# Fitting a nanobody to a bacterial anti-sigma factor antagonist

The site on this bacterial anti-sigma factor antagonist poses an awkward chemical problem. Its helices, strands and loops mix charges of both signs with a few hydrophobic side chains, and a binder must make up for the water it strips from every polar group it buries. All structures and binding effects described here are computed predictions, not measurements.

Target sequence: MEIKLETINNITILNVEGDIFAEDSMKLKDALDKLFQSNKIKVILNLDKTNVISSVGLGVILAALIKFRKYSGDICLCLVKDFVKKVLKTTKVDNIVEAYENVAAAVEALS

Starting nanobody: QVQLVESGGGLVQPGRSLRLSCAASGYISNFKYTAWYRQAPGKQRELVASIYSNGLTFYADSVKGRFTISRDNGKNTVYLQMNSLKPEDTAVYYCNVGPLSYWGQGTQVTVSS

The predicted pose of the binder on its target:
Amino acid sequence: MEIKLETINNITILNVEGDIFAEDSMKLKDALDKLFQSNKIKVILNLDKTNVISSVGLGVILAALIKFRKYSGDICLCLVKDFVKKVLKTTKVDNIVEAYENVAAAVEALS
Amino acid sequence: QVQLVESGGGLVQPGRSLRLSCAASGYISNFKYTAWYRQAPGKQRELVASIYSNGLTFYADSVKGRFTISRDNGKNTVYLQMNSLKPEDTAVYYCNVGPLSYWGQGTQVTVSS
């Protein structure tokens, strides 16, 4: 799994390239921790190339989202594929995280 | 598009209670996340309490057991019941709907003897 960063205004987009297995979770956590430490706490995870997410990877995202929201930040998702949507729904994480149809919609929501 | 108006702030003595209300002009039922944040002078805005559409709540450690967040989708209103107020609760309190999307103008709460 690779992560490519983009910035639009004060919003950071993490383009996740590949599936998020348990062994990828530390890489994702480190990326989110660095953004938090830099006060870059408006974040979009672009999951257009992610077919599978592990429970550990989902836990990393949720923990970071809660932390970002403490300081008026947020983490949201975009371009979420069907299997990942099902995982979000069955774990009820879809009640906590926002997901948008595309990057532009997510940027507008965080602006 | 949602406009939010906070009310219920004021000057109170320590140990007293206030109830904040946030009236929305739009559909708060469409949002999974509603919250109260506060900002004291010289500090960054911080989460006080949040409530999700499924009823899940979170509280800052400094307010746990003293504050209660609730929402009434029928009245398009979010509430913050603040009991046992302390001087360190002094801040402008902001209502937030749809994380980061919509903010009120704020209501001042001052706790002073």

Numbering runs sequentially along each chain, not by an antibody scheme. Each variant edits the current lead, the best nanobody so far, and its edits carry forward only if it outperforms that lead.

1. What does Y33V do in CDR1, where the binder's Tyr33 rests against target Arg69? Result: The variant underperforms the starting design in silico. No reliable complex emerges, but valine may be too short to replace the ring's contact.

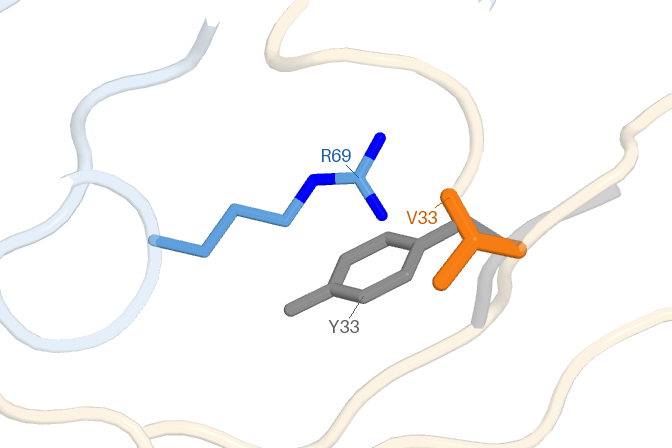
Y33V beside target Arg69, with the old side chain gray, the new one orange and the target blue. These views use one predicted model apiece and draw its polar contacts as dashes; a bond that most other predictions lack is treated as absent in the text.

2. In CDR2, Tyr52 hydrogen-bonds to target Arg69, and both Tyr52 and Leu56 touch target Ile96. How does Y52T+L56M fare? Result: It underperforms in silico, and its placement is uncertain. Threonine probably cannot span both of tyrosine's partners, although either edit could be responsible.

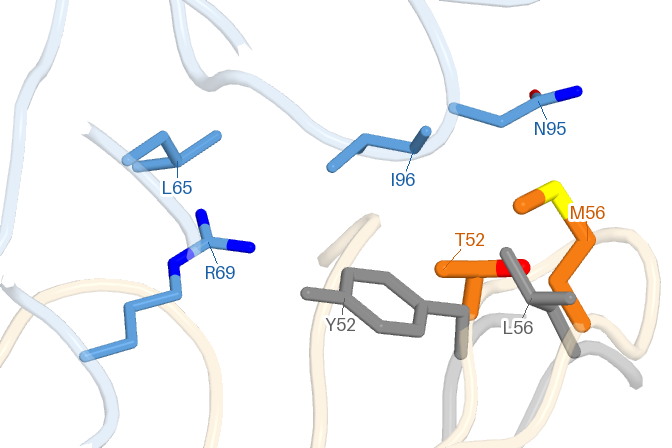
Y52T+L56M near target Leu65, Arg69, Asn95 and Ile96.

3. What if Y33R replaces the ring lying against target Arg69 with another arginine? Result: This variant outperforms the start in silico and becomes the current lead. Arg33 lies against Arg69 despite their like charges. Binder Lys32 gains a hydrogen bond to the target's Val97 backbone and contact with Glu98, while binder Leu100 reaches target Leu110. The flat ends of arginines can stack, which, with these gains, may offset the repulsion.

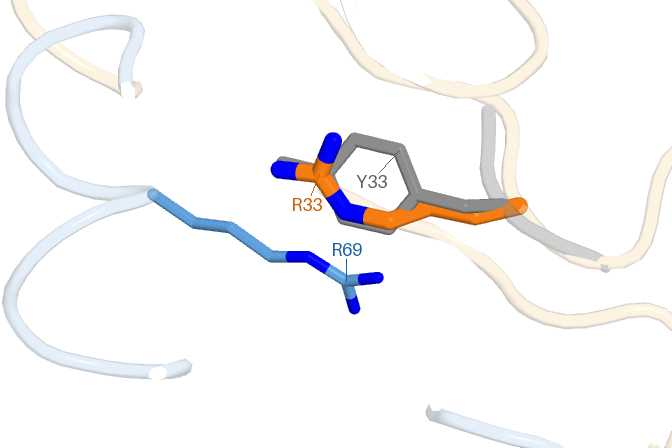
Y33R next to target Arg69.

4. Y52F+L100Y removes the hydroxyl that bonds to target Arg69 and enlarges CDR3's Leu100, which touches target Lys42, Ser72, Gly73, Asp74 and Leu110. What follows? Result: The pair underperforms the current lead by a wide margin in silico. Without a dependable structure, a lost hydrogen bond and crowding both remain possible causes.

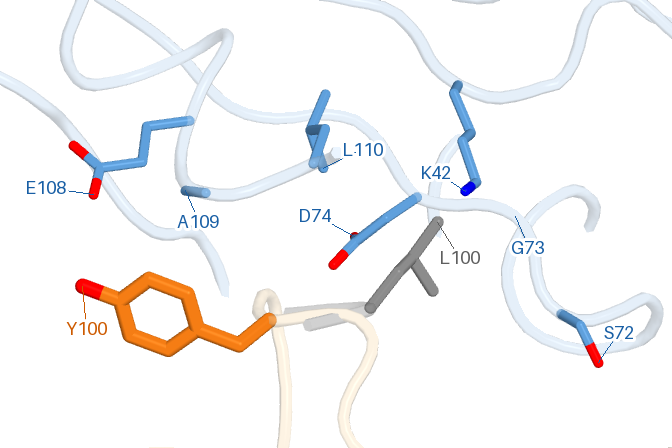
L100Y among target Lys42, Ser72, Asp74 and Leu110.

5. How does CDR3 take L100M+S101D, which changes that same leucine and Ser101, a hydrogen-bond partner of the target's Ala109 backbone? Result: In silico, it underperforms badly. The model cannot place it with confidence, but aspartate may sit poorly beside backbone carbonyls, having no hydrogen to donate from its side chain.

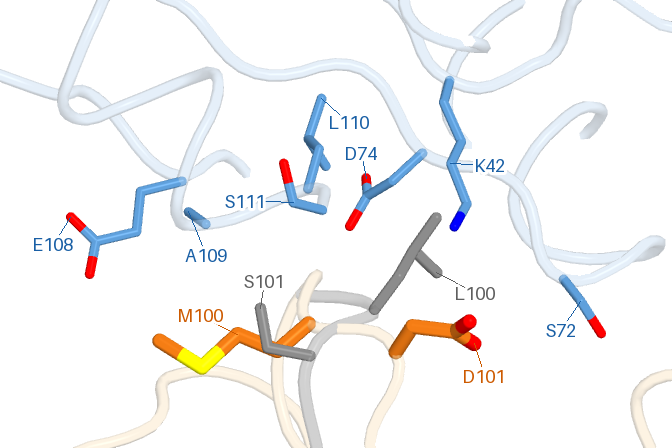
L100M+S101D near target Lys42, Asp74, Glu108, Ala109 and Leu110.

6. Binder Arg33 lies against target Arg69, and binder Tyr52 hydrogen-bonds to it. What happens with R33S+Y52F? Result: The variant heavily underperforms in silico and has no trustworthy docking geometry. Weakening two contacts with one target side chain is a plausible cause.

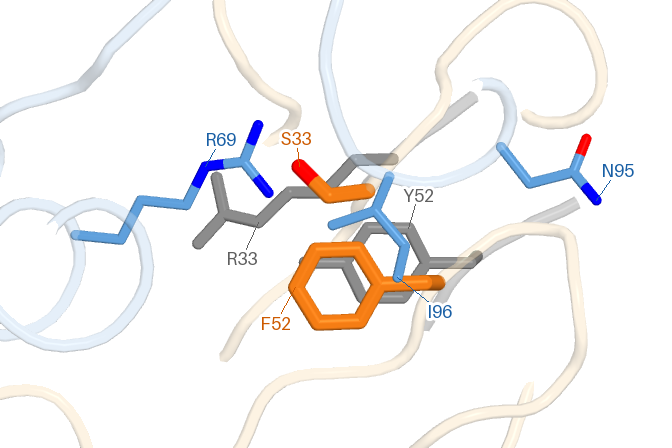
R33S+Y52F with target Arg69, Asn95 and Ile96.

7. What about R33Q+L100N, which puts neutral amides in place of the arginine facing target Arg69 and the leucine beside target Gly73 and Leu110? Result: It greatly underperforms in silico. The predicted arrangement is too uncertain to show which edit does the damage.

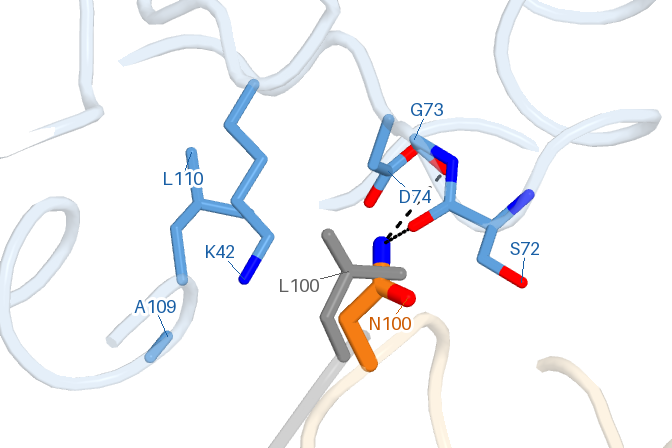
L100N near target Lys42, Gly73, Asp74 and Leu110.

8. In the current lead, Leu56 only grazes target Ile96, while CDR3's Pro99 contacts target Cys76. What does L56S+P99L bring? Result: This pair underperforms sharply in silico, with no settled binding mode. Leucine might be too bulky at 99, but its effect is not isolated.

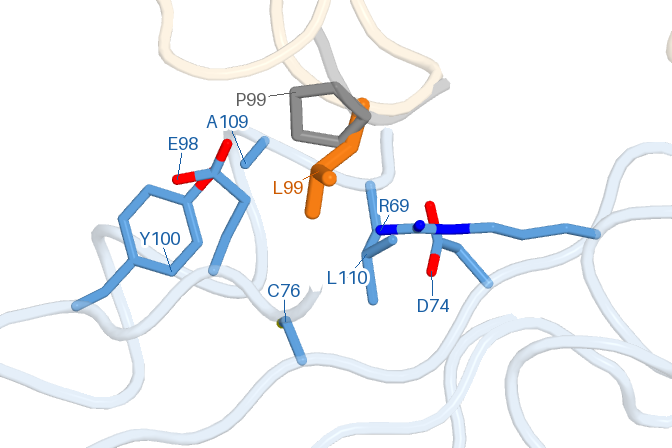
P99L near target Asp74, Cys76, Glu98 and Ala109.

9. R33W+P99T offers target Arg69 an indole in place of arginine and replaces the proline on target Cys76. How does it compare? Result: It underperforms in silico. Trp33 keeps contact with Arg69, but Thr99 merely brushes target Tyr100 and Ala109. Binder Leu100 and Ser101 gain hydrogen bonds to the target backbone at Ala109 and Glu108, while binder Lys32 loses its salt bridge to target Glu98, a loss that may outweigh the gains.

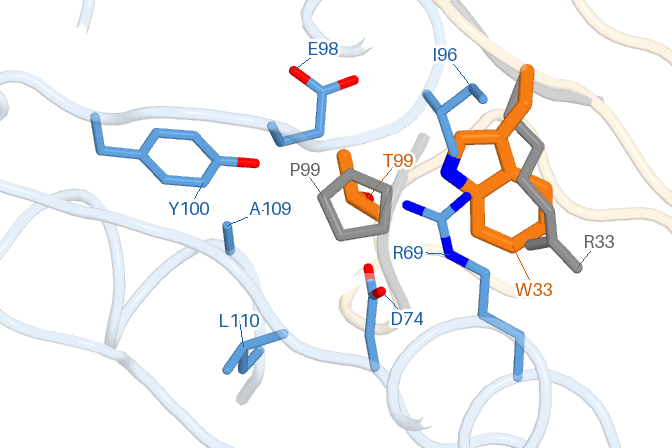
R33W+P99T with target Arg69, Glu98, Tyr100 and Ala109.

10. What comes of R33N+L56I, which shortens the side chain on target Arg69 and shifts the branch point of the one skimming target Ile96? Result: The variant underperforms by a large margin in silico. Its contacts cannot be read reliably, though lost reach at 33 could contribute.

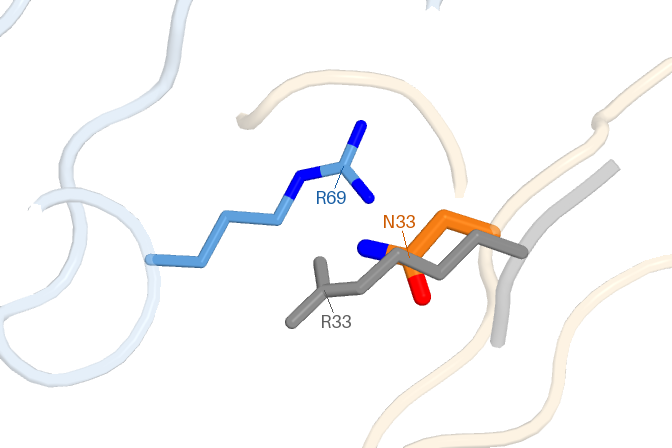
R33N beside target Arg69.

11. CDR1's Lys32 bonds to the target backbone at Asp94 and Val97 and forms a salt bridge with Glu98. Both it and CDR2's Asn54 touch target Asn95. What does K32A+N54R do? Result: In silico, it severely underperforms, yielding no convincing complex. Alanine cannot make lysine's polar contacts, a likely cost, though Arg54 may also interfere.

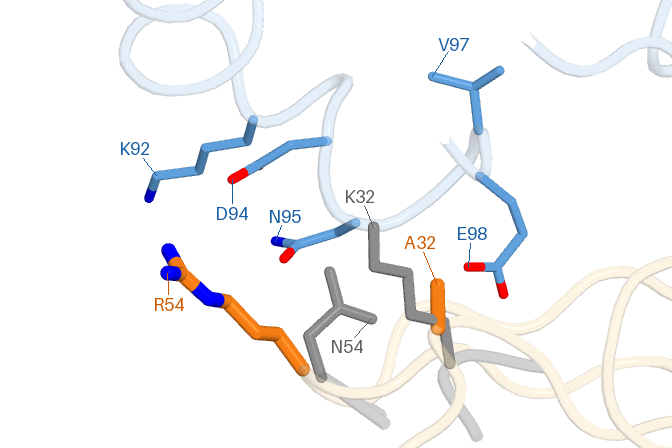
K32A+N54R near target Lys92, Asp94, Asn95, Val97 and Glu98.

12. K32R+L100V keeps a positive charge in that network and trims the leucine lying between target Lys42 and Leu110. Where does it land? Result: It underperforms the current lead in silico. Arg32 still bonds to the target's Asp94 backbone and touches Glu98, but lacks the salt bridge and the Val97 bond. Val100 only just reaches target Ala109. Either thinned set of contacts could explain the drop.

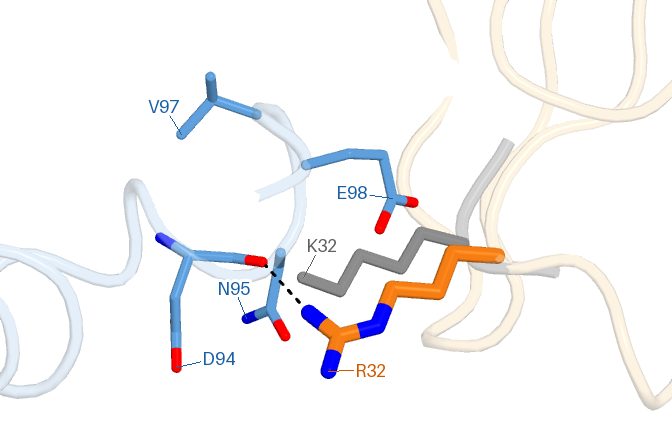
K32R with target Asp94, Asn95, Val97 and Glu98.

13. What if R33D+P99Q reverses the charge facing target Arg69 and swaps the proline on target Cys76 for glutamine? Result: The pair strongly underperforms in silico, and its position on the target is unresolved. An opposite charge appears insufficient, at least alongside Gln99.

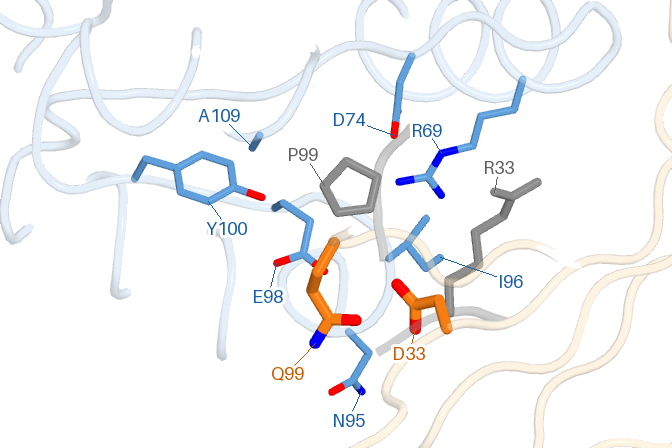
R33D+P99Q laid onto the earlier design's pose, near target Arg69, Asp74 and Glu98.

14. How does R33N fare alone, replacing only the arginine against target Arg69? Result: It underperforms by a long way in silico. Asn33 still touches Arg69, binder Lys32 adds a backbone hydrogen bond to target Glu98, and binder Phe58 meets target Ile66. These contacts do not explain the loss.

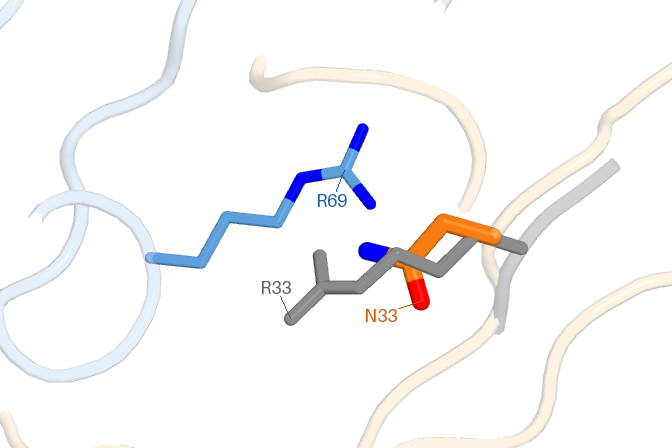
The single edit R33N at target Arg69.

15. And R33S alone, which trades that arginine for a small hydroxyl side chain? Result: In silico, it too greatly underperforms. Ser33 holds no steady contact with the target. Binder Phe58 picks up target Ile66 and binder Pro99 picks up target Arg69 and Asp74, but CDR3 loses Leu100's contact with target Leu110 and Ser101's bond to target Ala109. A long side chain at 33 may help seat the neighboring loop.

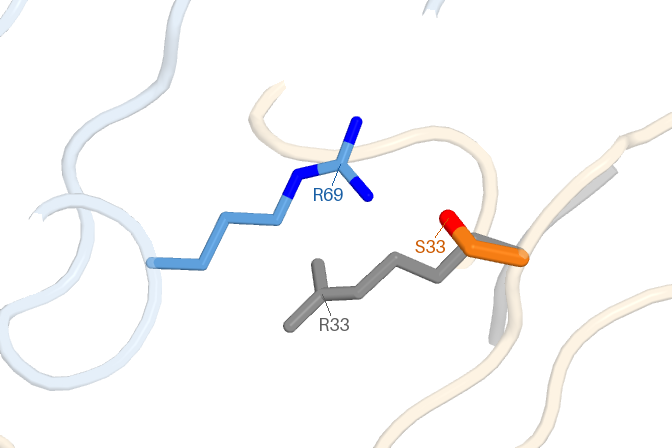
R33S opposite target Arg69.

16. Binder Leu100 touches target Lys42, Ser72, Gly73, Asp74 and Leu110, and binder Ser101 bonds to the target's Ala109 backbone. What does L100T+S101A change? Result: It far outperforms the current lead in silico and takes its place. Both new residues form backbone-to-backbone hydrogen bonds with target Ala109, against which Ala101 also rests. Thr100 bonds to the target's Leu110 backbone while staying against Gly73 and Leu110. Elsewhere, binder Arg45 gains a backbone bond to target Ser72, though binder Lys32 loses some packing. The smaller side chains may let the two backbones draw together, but neither edit can claim the credit alone.

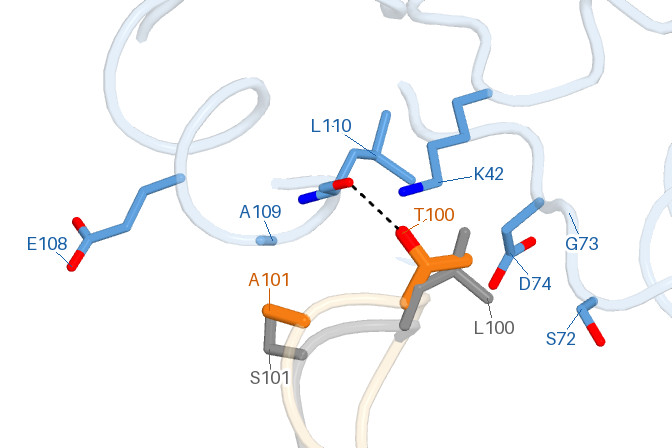
L100T+S101A near target Gly73, Asp74, Ala109 and Leu110.

17. Binder Asn54 touches target Asn95, and binder Pro99 now contacts target Asp74, Cys76, Glu98, Ala109 and Leu110. How does N54V+P99S do? Result: It outperforms in silico and becomes the current lead. Val54 keeps the Asn95 contact, while Ser99 hydrogen-bonds to Asp74 and stays against Ala109. Giving that carboxylate a partner may be worth more than proline's broader packing, although valine could also contribute.

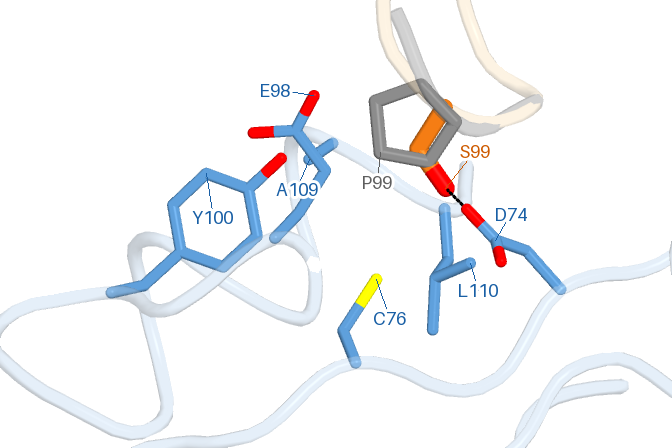
P99S with target Asp74, Cys76, Ala109 and Leu110.

The best design overall carries Y33R+N54V+P99S+L100T+S101A. It far outperforms the start in silico, and its interface is predicted with confidence.

Final nanobody: QVQLVESGGGLVQPGRSLRLSCAASGYISNFKRTAWYRQAPGKQRELVASIYSVGLTFYADSVKGRFTISRDNGKNTVYLQMNSLKPEDTAVYYCNVGSTAYWGQGTQVTVSS

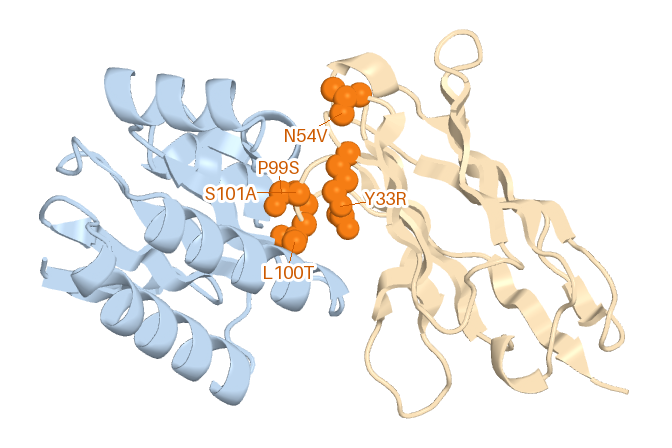
The final complex, with the target pale blue, the binder pale orange and side chains that differ from the start as orange spheres.

So what does this target want? In CDR1, the predictions favor lysine at 32, reaching the target's Asp94 and Val97 backbone and Glu98, and a long, flat-ended side chain at 33 against target Arg69. Arginine does best there despite its charge. In CDR2, they favor keeping Tyr52 between target Arg69 and Ile96, and they accept valine at 54.

In CDR3, they favor compact residues: serine at 99 to bond with target Asp74, and threonine and alanine at 100 and 101 to meet the target backbone at Ala109 and Leu110. The binder's unedited framework residues Tyr37, Gln44, Arg45, Leu47 and Trp103 complete the modelled interface along target Arg69 to Ser72.

The clearest thing to avoid is a short side chain at 33. On the weaker evidence of paired edits, the predictions also discourage replacing Lys32 or Tyr52, adding bulk at 99 or 100, and placing an acid at 101.